# Mutating a minibinder against a zinc ribbon domain-containing protein

The target is a zinc ribbon domain-containing protein, represented by this sequence: MVSESYRYVGPPELKAVVRPDRGGCRISSAEEFASWVERSATELGEPFTFVVDLDCVLHLAPRRSEHVACAGGEAVLGAGEISFTCEAGRWGVGDVSNQSTGYCPDVGSWAAVAEALDRAGLSRPPGFTHEVVFRRCPGCQQHNIVREDDFFCVFCGSDLPETWNVDPSS

The starting minibinder is: MSEERRQYKEQLARQIRSLLRQFQGTTDPDERQFLRRIIESLLDEVEFTGDLSPADYRFIRDTRRAIAQ

All structures and binding outcomes described here come from computation, not from experiment.

## Glu4Tyr + Phe34Leu

This pair is predicted to diminish binding sharply, so the starting sequence remains the working design. In the binder's first helix, Tyr4 removes a negative charge near target Glu13 but hardly reaches that residue. In the second helix, Phe34 lies against target His130, Glu131 and Arg147, whereas the smaller leucine retains only His130. Either mutation could be responsible.

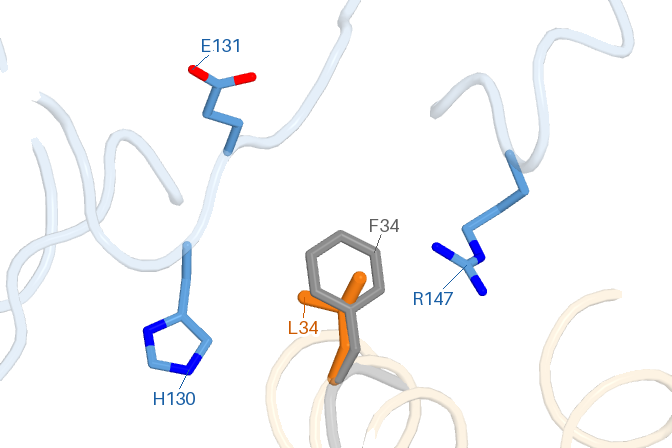
Phe34Leu, with the old side chain in gray, the new one in orange, and target His130, Glu131 and Arg147 in blue. Only one of the repeated predictions is pictured each time, with dashes for its possible hydrogen bonds; the text follows the consensus of the predictions, so the two can differ.

## Gln15Arg + Phe34Leu

The variant is far less likely to bind, by the model, and cannot be placed reliably on the target. Gln15, in the first helix, originally brushes target His143, Asn144, Ile145, Val154 and Phe155. A long, charged arginine may fit poorly there, although the accompanying Phe34Leu prevents a firm conclusion.

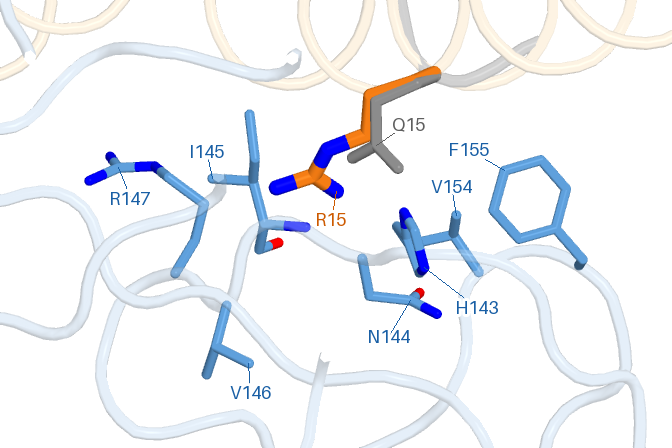
Gln15Arg, superimposed on the earlier design's pose, near target His143 to Arg147, Val154 and Phe155.

## Gln15Trp + Asp44Trp

The modelled interface deteriorates greatly. Binder Trp15 rests against target Thr101, His143 to Ile145 and Phe155, and hydrogen-bonds to the His143 backbone, while Trp44 meets target Arg63. Binder Gln11, however, exchanges its contacts with target Gln142 for a bond to the His143 backbone. The bulky rings may gain contact at their neighbors' expense.

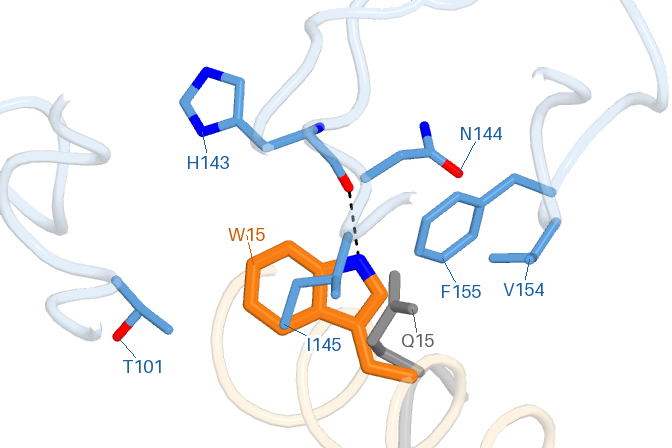
Gln15Trp among target Thr101, His143 to Ile145, Val154 and Phe155.

## Gln11Asn + Phe48Leu

These mutations are expected to enhance affinity, and both enter the working design. Asn11, one carbon shorter than glutamine, keeps the hydrogen bond to target Gln142 and now leans on Phe155. In the second helix, Leu48 contacts target Arg64, Ser65 and Glu66, where phenylalanine lay only against Glu66.

Binder Leu12 and Gln15 also settle against target Thr101 and Phe155, respectively, although Ile38 loosens from target Ile145. The smaller side chains may let the helices seat more closely.

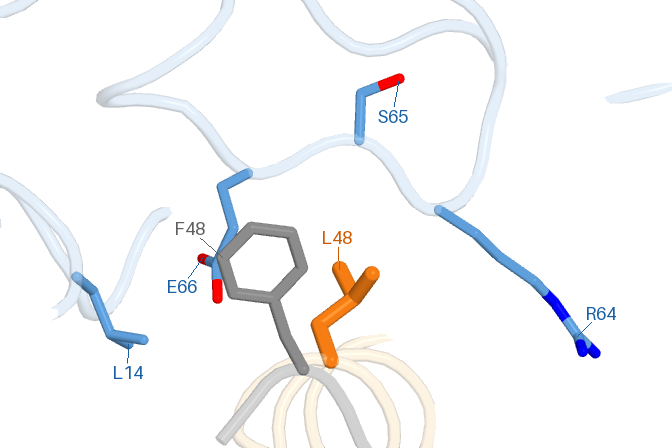
Phe48Leu beside target Leu14, Arg64, Ser65 and Glu66.

## Glu4Asp + Leu35Phe + Ile38Val + Leu48Phe

Together, the four are expected to hurt considerably. The shorter Asp4 loses glutamate's contact with target Pro12, and binder Leu12 leaves target Thr101. Val38 gains contact with target Gln99, while Phe35 and Phe48 keep the partners of the leucines they replace. The lost first-helix packing may matter, but no single mutation can be blamed.

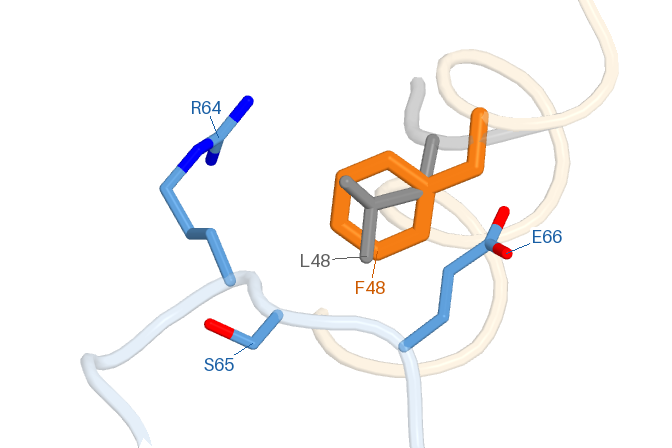
Leu48Phe with target Arg64, Ser65 and Glu66.

## Ser2Glu + Arg5Tyr

A large reduction in affinity is predicted. Near the binder's amino terminus, Ser2 hydrogen-bonds to target Glu13 and Arg5 forms a salt bridge with it. Both interactions disappear, although Tyr5 spreads over target Pro11, Glu13 and Leu14. Removing a positive charge and adding a negative one probably suits this acidic spot poorly.

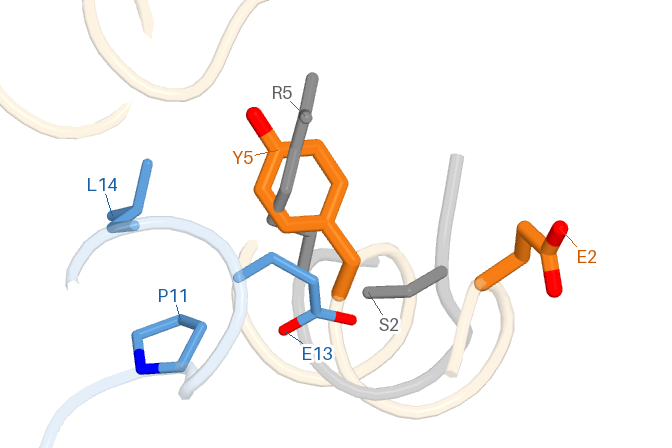
Ser2Glu + Arg5Tyr near target Pro11, Glu13 and Leu14.

## Glu40Gln + Leu42Phe

By the model, binding becomes much less likely. Binder position 40 only grazes target Arg63 with either side chain. Leu42 rests on target Ile145, and phenylalanine extends that contact to Gln99 and Thr101. These added contacts do not explain the result, though the ring may be too large for the site.

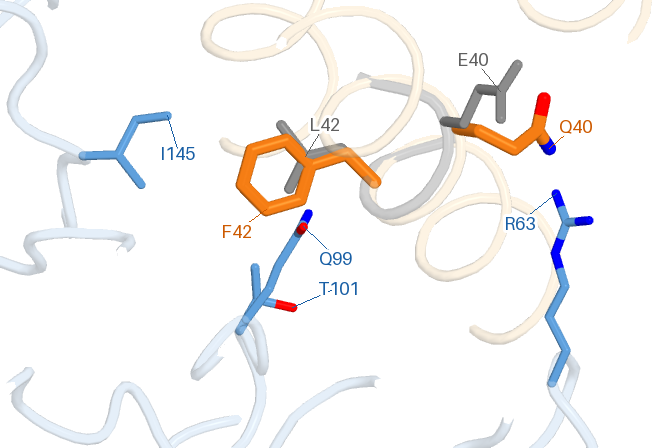
Glu40Gln + Leu42Phe with target Arg63, Gln99, Thr101 and Ile145.

## Arg14Tyr + Gln22Glu

The modelled interface improves, and the working design takes both first-helix mutations. Tyr14 preserves arginine's hydrogen bond to the target Val154 backbone and lies against Val154 as well as Phe155, a hydrophobic pair suited to an aromatic ring. Glu22 turns a hydrogen bond with target Arg147 into a salt bridge. Better packing and charge pairing may both contribute.

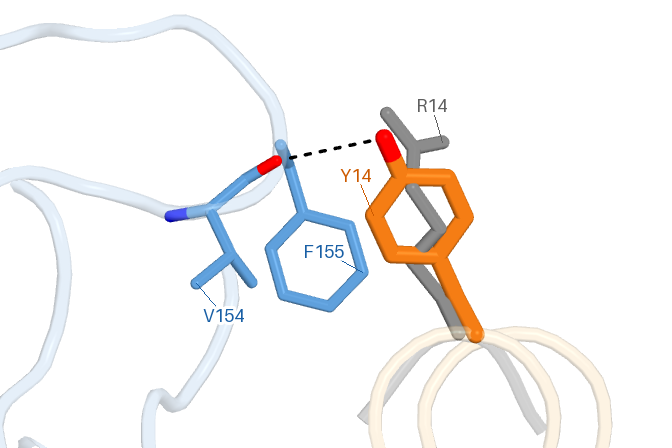
Arg14Tyr beside target Val154 and Phe155.

## Asn11Pro + Arg64Tyr

This combination is predicted to diminish binding severely, and no dependable bound arrangement emerges. Binder Asn11 hydrogen-bonds to target Gln142 and the His143 backbone. Proline lacks that side-chain amide and tends to disrupt helices, making it the likelier cause. In the third helix, replacing binder Arg64 removes a positive charge near the target's own Arg64, but its separate effect is unknown.

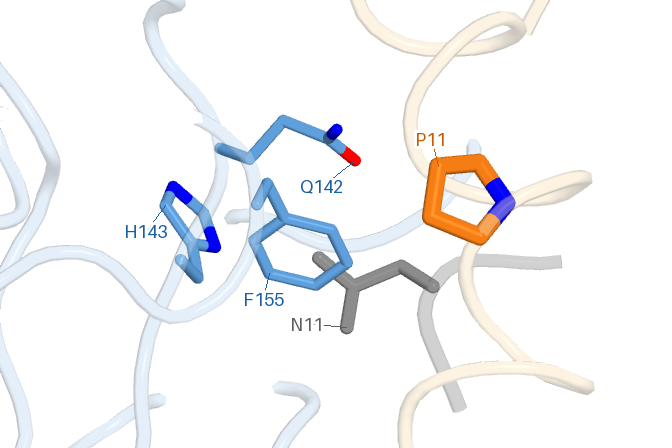
Asn11Pro, overlaid on the earlier design's pose, with target Gln142, His143 and Phe155.

## Leu42Gln + Glu47Gln

The two glutamines are expected to reduce affinity substantially. Gln42 trades hydrophobic contact with target Ile145 for a hydrogen bond to Thr101, and neutral Gln47 loses the salt bridge to target Arg64. Binder Gln15 also releases target His143, Asn144 and Phe155. The new polar contact apparently cannot repay these losses.

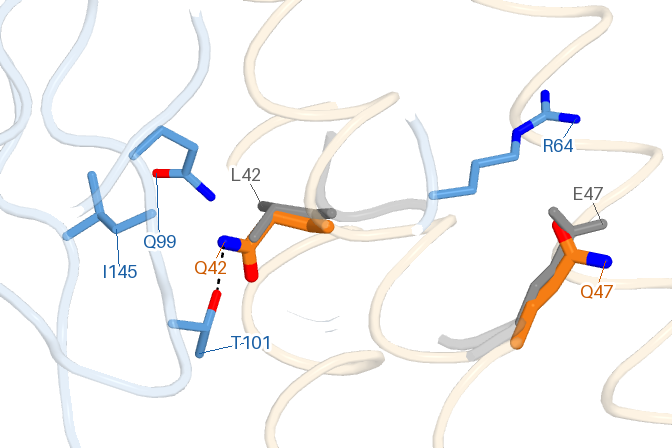
Leu42Gln + Glu47Gln near target Arg64, Gln99, Thr101 and Ile145.

## Glu22Met + Arg37His

Here the modelled interface deteriorates. Met22 touches target Arg147 and Glu148 but cannot form glutamate's salt bridge. In the second helix, His37 stays against target His130 while giving up arginine's hydrogen bond to it and salt bridge with Asp95. The backbone of binder Ile38 also loses its bond to target Gln99. This variant alone cannot show which loss matters.

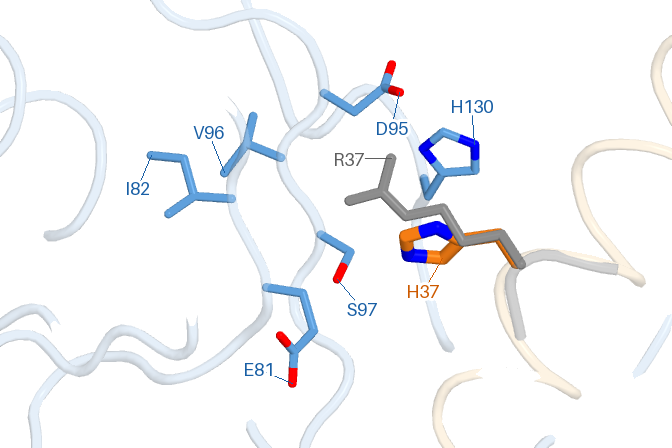
Arg37His with target Glu81, Asp95, Ser97 and His130.

## Tyr14Phe + Asp44Gly

The pair is expected to hurt binding. Phe14 still covers target Val154 and Phe155 but has no hydroxyl to bond with the Val154 backbone. Gly44 gives up aspartate's packing and salt bridge with target Arg64, and glycine may also destabilize the second helix. Either change could account for the decline.

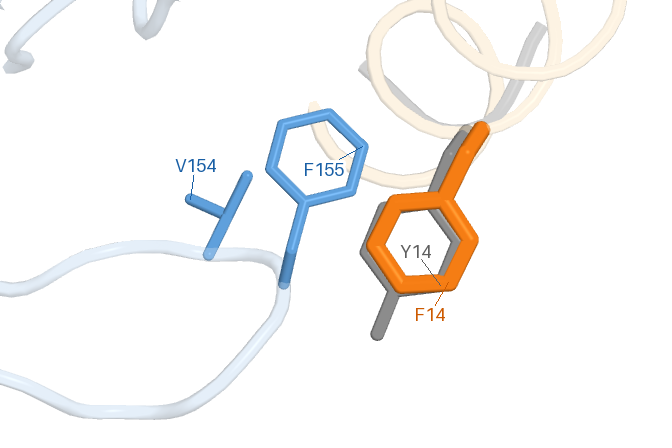
Tyr14Phe next to target Val154 and Phe155.

## Glu4Tyr + Glu47Arg

Predicted affinity falls steeply. Tyr4 maintains contact with target Pro12, but Arg47 replaces a salt bridge to target Arg64 with a like charge close by. Repulsion is a plausible cause, although Glu4Tyr also appeared in an earlier unfavorable variant and may share responsibility.

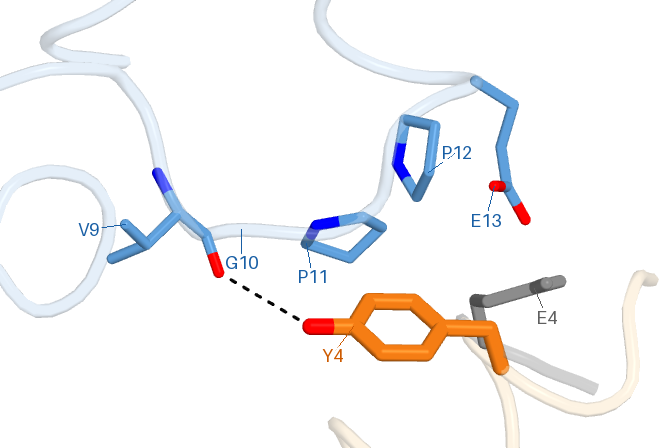
Glu4Tyr alongside target Val9 to Glu13.

## Gln15Trp + Glu22Trp + Ile38Asn + Ser41Leu

The model rates this variant far less likely to bind and finds no convincing placement for it. The mutations remove the Gln15 amide that bonds to the backbone of target His143 and Ile145, the Glu22 charge that pairs with target Arg147, and the Ser41 hydroxyl that bonds to target Glu81 and Gln99. Ile38, against target Gln99, becomes polar. Added bulk and lost bonds may act together.

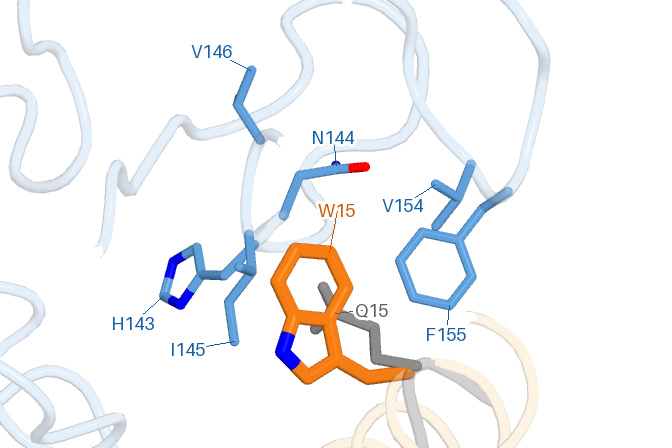
Gln15Trp, placed on the earlier design's pose, near target His143 to Val146, Val154 and Phe155.

## Lys9Gln + Phe34Thr + Arg37His + Ser41Val

This set is predicted to boost binding, and all four mutations join the working design. Val41 lies against target Glu81 and Gln99 in place of serine's hydrogen bonds. His37 keeps target His130 but loses Asp95, Thr34 only skims target Arg147, and position 9 has no stable target contact before or after.

Binder Glu45 now touches target Thr101, bonds to its side chain and backbone, and no longer sits near the like-charged Glu66, while binder Glu47 loses its bridge to target Arg64. Smaller side chains may allow the second helix to reseat favorably. Neither Phe34 nor Arg37 is indispensable here, which suggests that their replacement need not explain the earlier setbacks.

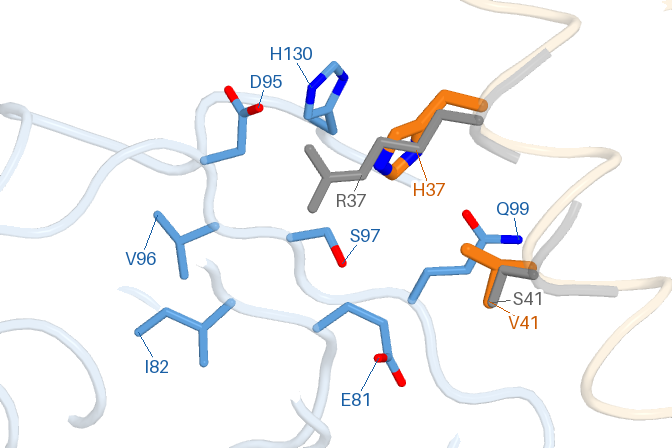
Arg37His + Ser41Val with target Glu81, Asp95, Ser97, Gln99 and His130.

## Arg5Leu + Arg17Ala

Predicted binding is essentially unchanged, and the working design is retained. Leu5 loses the salt bridge to target Glu13 but touches Leu14 in addition to Pro11 and Glu13. Position 17 makes no lasting target contact either way. Hydrophobic packing may offset the lost bridge and other losses, including the bond from binder Tyr14 to target Val154.

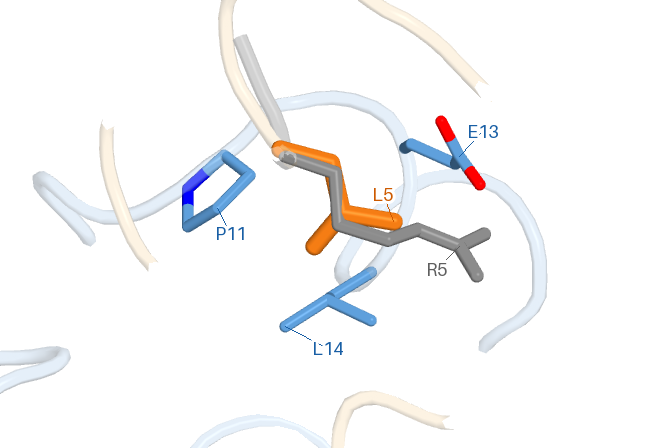
Arg5Leu beside target Pro11, Glu13 and Leu14.

## The final design

The best design carries Lys9Gln + Gln11Asn + Arg14Tyr + Gln22Glu + Phe34Thr + Arg37His + Ser41Val + Phe48Leu. Its interface is modelled with confidence and improves greatly on that of the starting binder.

Its sequence is: MSEERRQYQENLAYQIRSLLREFQGTTDPDERQTLRHIIEVLLDEVELTGDLSPADYRFIRDTRRAIAQ

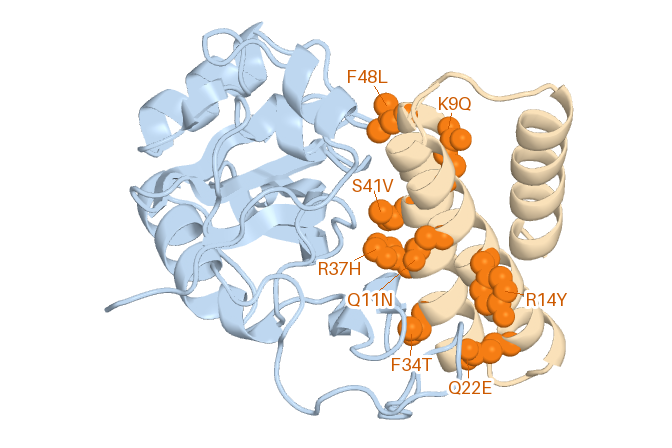
The final complex, with the target in pale blue, the binder in pale orange, and side chains that differ from the start as orange spheres.

## What this target wants from a binder

Along the first helix, the predictions favor modest amide side chains at positions 11 and 15, bonding to the target strand from Gln142 to Ile145. They also favor tyrosine at 14 against target Val154 and Phe155, and glutamate at 22, which joins binder Glu31 in pairing with target Arg147. Position 5 appears to accept arginine or leucine.

Along the second helix, they favor compact residues at 34, 37 and 41, leucine at 42 against target Ile145, and leucine at 48 against target Arg64 to Glu66. Binder Asp44 pairs with target Arg64, and Glu45 bonds to target Thr101.

The predictions argue against proline at binder position 11, tryptophan or arginine at 15, phenylalanine or glutamine at 42, glycine at 44, and added like charges near target Glu13 or Arg64. Because every variant combines mutations, each of these single-position preferences remains an inference.